# Fitting a nanobody to a helical face of an HI0074 family protein

A helical surface that mixes hydrophobic side chains with acids, bases and amides poses an awkward problem: a binder has to cover the greasy parts without stranding the polar groups between them. The target here, the HI0074 family nucleotidyltransferase substrate-binding subunit from Sphaerochaeta, offered such a surface to a nanobody (VHH). All structures and binding effects below were computed rather than measured, and may be mistaken.

Target sequence: MSRDIPWVNHLSHYALALSQLADAVVLAKQRSLSALEQQGMIHSFENTHELSWKLLRNYLKDQDIQKLYGPKDAVHAALAVGLIQEGKPWMDMIRDCGLIYDLEFTDEIVTRITGSYIHNFQKLLETFDGFRVK

Starting nanobody: QVQLVESGGGLVQAGGSLRLSCAASGSNIKYYIMGWYRQAPGKQRELVAAILGGSYRSYADSVKGRFTLSRDNAKNTVYLQMNSLKPEDTAVYYCNVANGSDYWGQGTQVTVSS

The two are predicted to dock like this:
């Protein structure tokens, strides 16, 4: 049996995933990405997003906030308690995760990752890292 | 809000060195991508170096091996050590942090004479 590790273990996994996404974002600031590199960024985005809402869910459950069945529930609850300040980017991420297999939207999603979503993920990491400090 | 103040620019002969500093306030730069960009007259602003966290540094090919980016989290400051300077490095150098929006300093002039 594995030990139940609360949101702190999820924070570690989230930080690693975000680090990989941020490497792709830094590359995109230097030059245009190849089609393969764009797909690598989008995969890293999907993974980072999944870990972000599971981190939110696990923290909120630890705060006795229940019935968080998906990413929309986690975003709404996180807004209500002030863990995040804007809902729109987080809702846009959910939409974009539903579009990752449609190559027609690849450029738009890459643009939103590099220009917007990376900042939301980094702010979330800063917030939760602050909670870990004694 | 976020403010960035560059310093350390100046006039230097080719082959010389300069160290640029960018002091940040209103944001904890540890968590965000910080970058140095430069813009020569009549050219587009280009990325010179970027840092995320303690480990991740990226450099433009034209400066690799000559420029070193570092960060002091206690002073909330990033540095760009520029060695073996060439006349083509002449530009206004700008510090950038991306925290919700792109924030830019006022820039510091670097002039490399032959």
């Amino acid at each position: 049996m594995s030990r139940d590790i609360p949101w702190v273990n999820h924070l570690s996994h989230y930080a690693l995933a975000l680090s990989q996404l941020a490497d792709a974002v830094v590359l995109a600031k230097q030059r245009s990405l190849s089609a393969l590199e764009q797909q690598g960024m989008i995969h890293s985005f999907e993974n980072t997003h999944e870990l972000s809402w599971k981190l939110l869910r696990n923290y909120l459950k630890d705060q006795d906030i229940q019935k968080l069945y998906g990413p929309k529930d986690a975003v709404h609850a996180a807004l209500a308690v002030g863990l995040i300040q804007e809902g729109k980017p987080w809702m846009d991420m959910i939409r974009d995760c539903g579009l990752i297999y449609d190559l027609e939207f690849t450029d738009e999603i890459v643009t939103r990752i590099t220009g917007s979503y990376i900042h939301n993920f980094q702010k979330l990491l800063e917030t939760f890292d602050g909670f870990r400090v004694k | 809000q976020v403010q960035l103040v560059e310093s350390g620019g100046g006039l230097v002969q080719a082959g010389g060195s300069l160290r640029l500093s960018c002091a940040a306030s209103g944001s904890n730069i540890k968590y965000y991508i910080m970058g140095w960009y430069r813009q020569a007259p009549g050219k587009q602003r280009e990325l010179v170096a970027a840092i995320l966290g303690g480990s991740y540094r990226s450099y433009a090919d034209s400066v690799k091996g000559r420029f070193t980016l570092s960060r002091d989290n206690a002073k909330n400051t990033v540095y760009l050590q520029m060695n073996s300077l060439k006349p083509e490095d002449t530009a206004v150098y700008y510090c950038n942090v991306a925290n919700g929006s792109d924030y830019w300093g006022q820039g510091t002039q670097v002039t490399v004479s032959s």

Residues are numbered sequentially along each chain, not by an antibody scheme. Each step made one mutation in the reference, meaning the best design up to that point.

## The CDR1 and CDR2 loops

Step 1, N28D, put a negative charge in CDR1. The starting design had no reliable placement on the target, so Asn28 had no assignable partners. The predicted effect was negative. The variant could not be placed either, leaving no structural explanation.

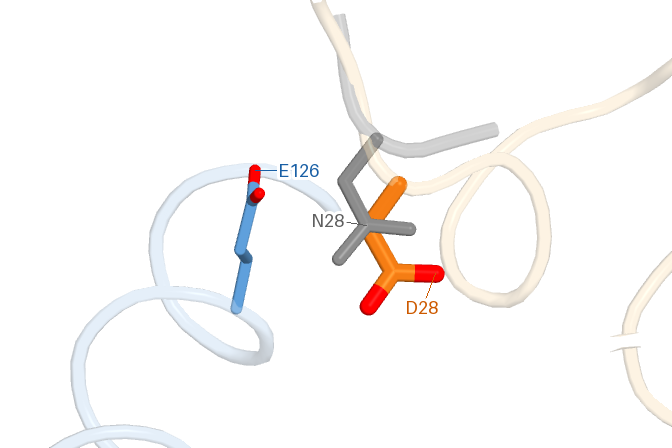
N28D near target Glu126, with the old side chain in gray, the new one in orange and the target residue in blue. In every panel, a dashed line is a polar contact in that particular model; the text counts only contacts that most of the models share.

Step 2, Y32S, exchanged a CDR1 aromatic ring, its contacts likewise unknown, for a small polar side chain. This had a negative predicted effect. The binding mode remained uncertain, so a loss of useful ring surface was only a guess.

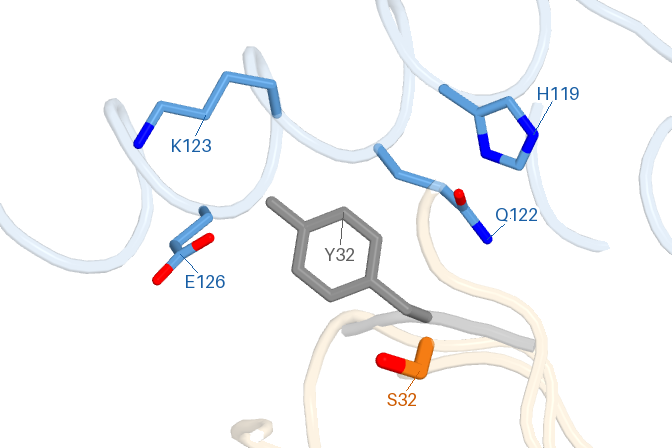
Y32S with target His119, Gln122, Lys123 and Glu126.

In step 3, S58V made a CDR2 serine with no defined partners branched and hydrophobic. The predicted effect was neutral. No dependable pose emerged, and the starting design remained the reference.

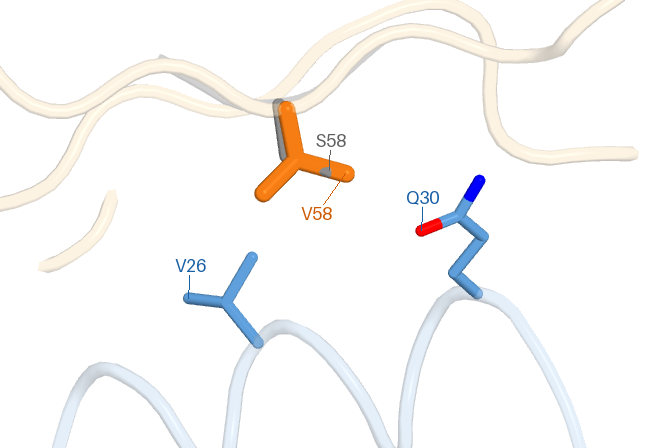
S58V beside target Val26 and Gln30.

Step 4, R57A, removed the long, positively charged side chain next door, whose surroundings were equally uncertain. The predicted effect was positive, and the variant became the reference. The nanobody now had a credible pose, although Ala57 made no lasting contact with the target. Any benefit was probably indirect, perhaps from shedding charge or letting CDR2 settle differently.

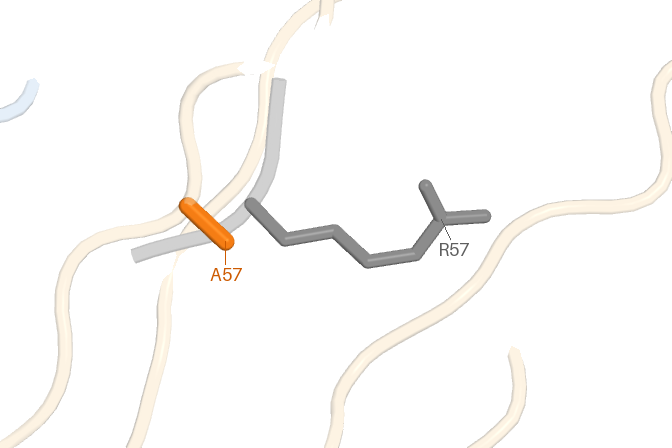
R57A, with no target residue near enough to be drawn.

Step 5, G54D, placed an acid at a CDR2 glycine that had no consistent target partner. The predicted effect was neutral, and the mutation was not kept. Asp54 found no partner either, which may explain the tolerance. Elsewhere, the backbone of binder Tyr59 gained a hydrogen bond to target Gln30 without evident benefit.

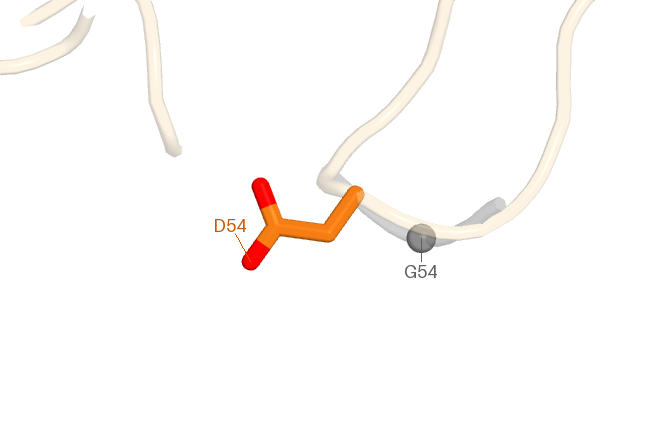
G54D, with the old binder laid onto the new pose and no target residue within drawing range.

## CDR3 and the surface around target His119

In step 6, A98D introduced a carboxylate into CDR3, where Ala98 had only grazed target His119 and Gln122. Its predicted effect was positive, and it joined R57A in the reference. Asp98 formed a salt bridge with target Lys29 and a hydrogen bond to His119, plausibly helping by linking two helical stretches of the site. Packing moved as well: binder Leu52 gained target Ile118 and Gln122, and binder Ser58 gained Val26, while binder Tyr32 left Gln122 and binder Ile33 left Val25 and Val26.

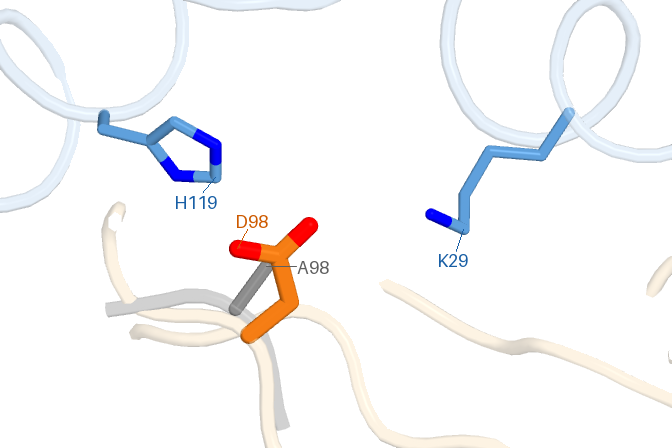
A98D with target Lys29 and His119.

## The edges at target Asp129 and Gln30

Step 7, Y31N, replaced a CDR1 tyrosine that lay against target Leu125, Glu126 and Asp129 and hydrogen-bonded to Asp129. The predicted effect was strongly negative. The nanobody could no longer be placed with confidence. Asparagine can form hydrogen bonds, but it probably lacked the reach and broad surface with which the ring had anchored this end of the interface.

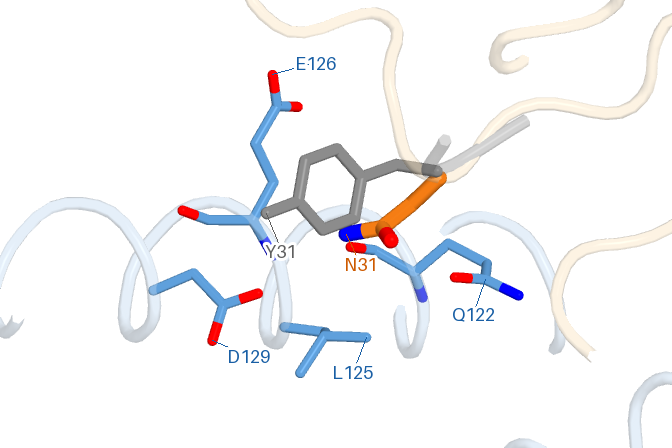
The Y31N variant laid onto the earlier design's pose, with target Gln122, Leu125, Glu126 and Asp129.

Step 8, Y59T, shortened a CDR2 tyrosine that just brushed target Gln30. Here the predicted effect was neutral, and the reference stood. Thr59 touched Gln30 just as lightly, suggesting that the ring had contributed little. Binder Tyr32 and Ile33 recovered the packing lost in step 6, while binder Leu52 came away from target Ile118 and Gln122.

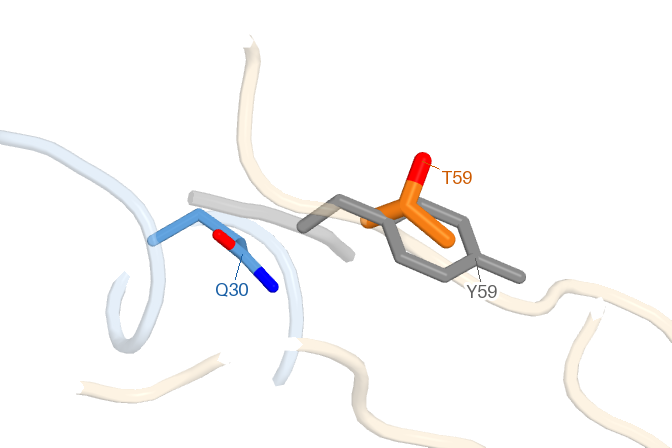
Y59T next to target Gln30.

## Across the helices, from target His119 to Val26 and Lys29

In step 9, G100H added a ring to a CDR3 glycine whose backbone hydrogen-bonded to target His119. The predicted effect was negative. His100 held no steady contact with the target, so that bond was gone. Glycine's small size or backbone freedom may have been needed for the close approach. Binder Tyr32, Ile33 and Leu52 rearranged as in the neutral step 8, making that shift an unlikely cause.

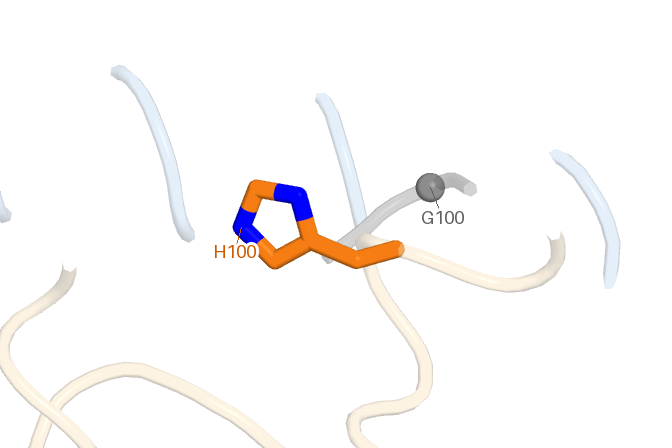
G100H, with the old binder laid onto the new pose and no target residue close enough to show.

Step 10, S58Y, enlarged a serine that by now rested on target Val26 and Gln30. A negative predicted effect followed. Tyr58 met the same residues, but the binder's framework Leu47 lost its packing against target Lys29, and the rearrangement of step 8 recurred. Valine had been tolerated here, though in a design with an uncertain pose, so the ring may simply have been too bulky.

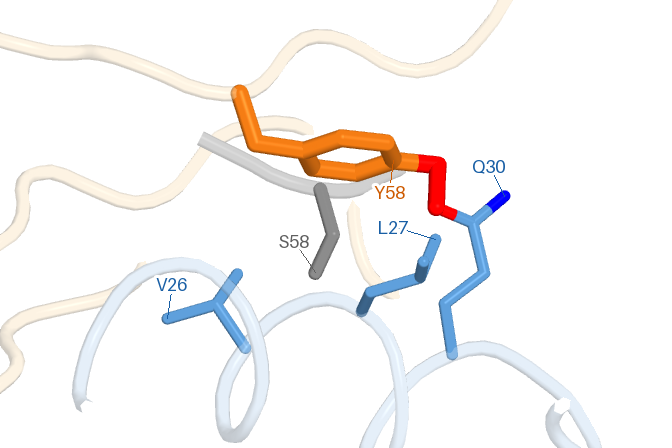
S58Y with target Val26, Leu27 and Gln30.

Step 11, D98L, substituted a roughly similar shape without charge for the aspartate that paired with target Lys29 and hydrogen-bonded to His119. The predicted effect was large and negative. Leu98 merely leaned on Lys29 and the pose shifted, with binder Ile33 and Leu47 both losing that lysine. Since aspartate outperformed both alanine and leucine, its value most likely lay in the carboxylate's polar interactions rather than in filling space.

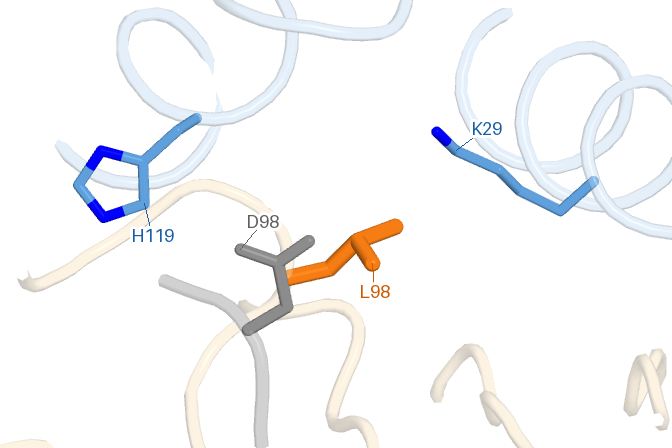
D98L with target Lys29 and His119.

## The patch around target Ala22 and Val25

In step 12, L52S put a small hydroxyl side chain in CDR2, where Leu52 had packed against target Ala22, Ile118 and Gln122. The predicted effect was strongly positive, and the mutation was carried forward with R57A and A98D. Ser52 stayed against Ala22 and hydrogen-bonded to target Asp23.

CDR1 also engaged more fully. The backbone of binder Tyr31 hydrogen-bonded to target Gln122, binder Tyr32 packed against that glutamine, and binder Ile33 regained target Val25, although binder Ser58 lost its packing on Val26. Leucine had probably acted as a wedge, making contacts of its own at the expense of its neighbors.

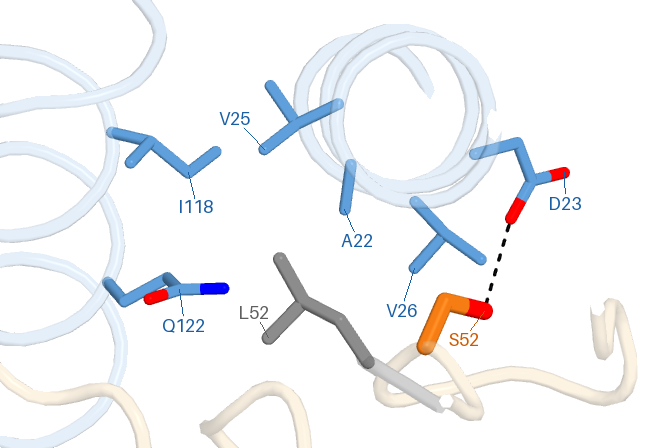
L52S among target Ala22, Asp23, Val25, Val26, Ile118 and Gln122.

Step 13, I33Y, brought an aromatic ring to the CDR1 position that covered target Val25, Val26 and Lys29. The predicted effect came out negative. Tyr33 kept only Lys29. In the binder's CDR2, Ser52 traded target Ala22 and Asp23 for a hydrogen bond to Gln122, and Ser58 lost its hydrogen bond to the backbone of target Val26. New backbone hydrogen bonds from binder Ser55 and Tyr56 to Asp23 did not compensate. The ring apparently fitted the valines less well than isoleucine and disturbed the adjacent loop.

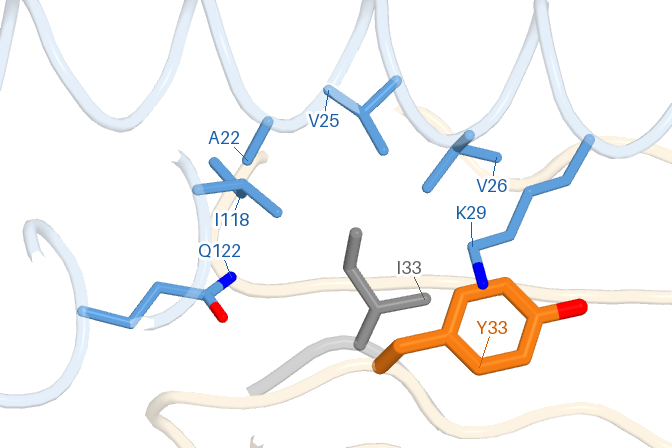
I33Y with target Ala22, Val25, Val26, Lys29, Ile118 and Gln122.

Step 14, S52T, added a methyl group to the serine that touched target Ala22 and hydrogen-bonded to Asp23. With a neutral predicted effect, serine stayed in the reference. Thr52 packed against target Ala22 and Val26 but lacked the Asp23 bond, and binder Tyr56 lost target Leu27. That bond therefore seemed replaceable, supporting the idea that the earlier gain came mainly from removing leucine's bulk.

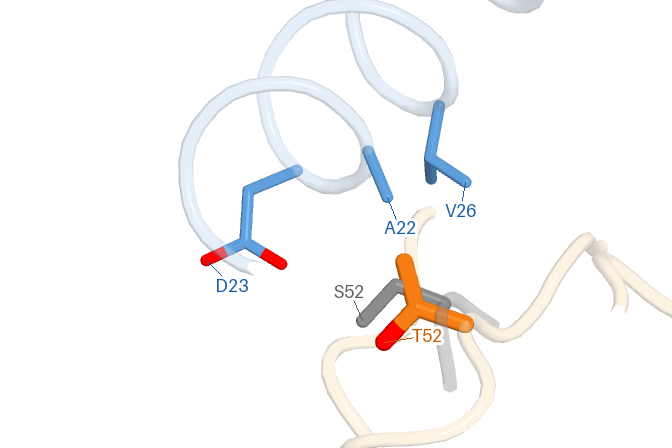
S52T beside target Ala22, Asp23 and Val26.

## The tyrosines facing target Asp129 and Asp23

In step 15, Y31D put an acid in place of the ring lying across target Leu125, Glu126 and Asp129. Tyr31 also hydrogen-bonded to Asp129 and, through its backbone, to Gln122. The predicted effect was negative. Asp31 retained only the Leu125 packing and sat close to the like charge of Asp129, while binder Asp98 stopped packing on target His119.

Other contacts may have softened the loss: binder Ser27 hydrogen-bonded to target Glu126, binder Lys30 formed a salt bridge with Asp129, and binder Ile33 reached Ala22. Repulsion may have contributed, but uncharged asparagine had fared badly in an earlier reference, so the missing ring was the likelier common cause.

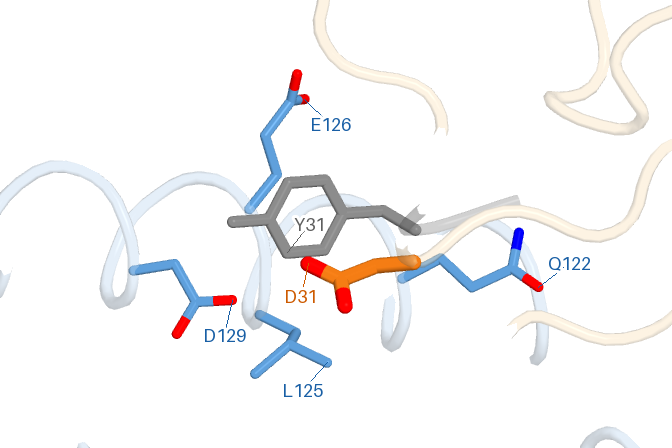
Y31D with target Gln122, Leu125, Glu126 and Asp129.

Step 16, Y56F, removed the hydroxyl from a CDR2 tyrosine lying over target Asp23, Val26 and Leu27. The predicted effect was neutral, and the reference was retained. Phe56 still covered Asp23 and Val26, suggesting that neither the hydroxyl nor the Leu27 contact mattered much.

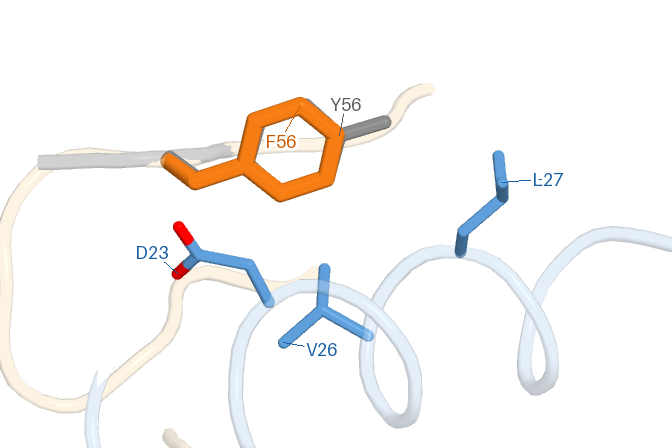
Y56F with target Asp23, Val26 and Leu27.

## The whole interface

The best design overall was L52S+R57A+A98D, reached in step 12. Relative to the start, its predicted effect was strongly positive, and its interface was modelled with confidence.

Final nanobody: QVQLVESGGGLVQAGGSLRLSCAASGSNIKYYIMGWYRQAPGKQRELVAAISGGSYASYADSVKGRFTLSRDNAKNTVYLQMNSLKPEDTAVYYCNVDNGSDYWGQGTQVTVSS

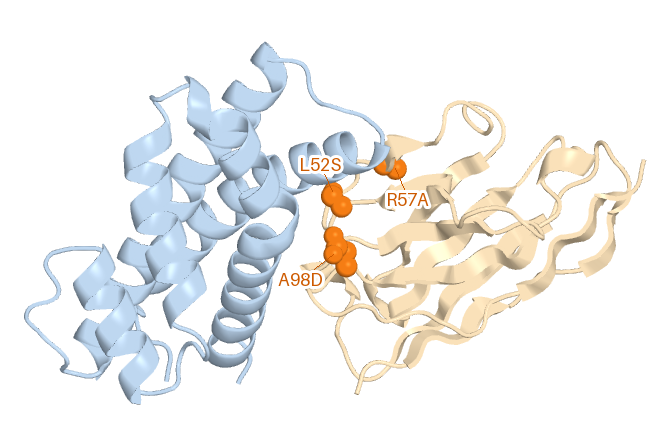
The final complex, with the target in pale blue, the binder in pale orange and side chains that differ from the start as orange spheres.

In CDR1, the predictions favored tyrosine at positions 31 and 32. Tyr31 spanned target Leu125, Glu126 and Asp129, while Tyr32 lay on Gln122 and Glu126 and hydrogen-bonded to the latter. Beside them, aliphatic Ile33 suited target Val25 and Val26. In CDR3, they favored a carboxylate at 98 for target Lys29 and His119, and glycine at 100 for a backbone bond to that histidine.

In CDR2, the preference was for small side chains: serine or threonine at 52, alanine over arginine at 57, and serine over tyrosine at 58. Either ring tested served at 56, and positions 54 and 59 tolerated the changes tried. Framework Leu47 rested on target Lys29 and Gln30, and the backbone of binder Ala60 bonded to Gln30, but neither position was varied.

The predictions argued against shrinking the CDR1 tyrosines, making binder position 98 hydrophobic, placing bulky side chains at 52, 58 or 100 or a ring at 33, and, for unexplained reasons, putting aspartate at 28.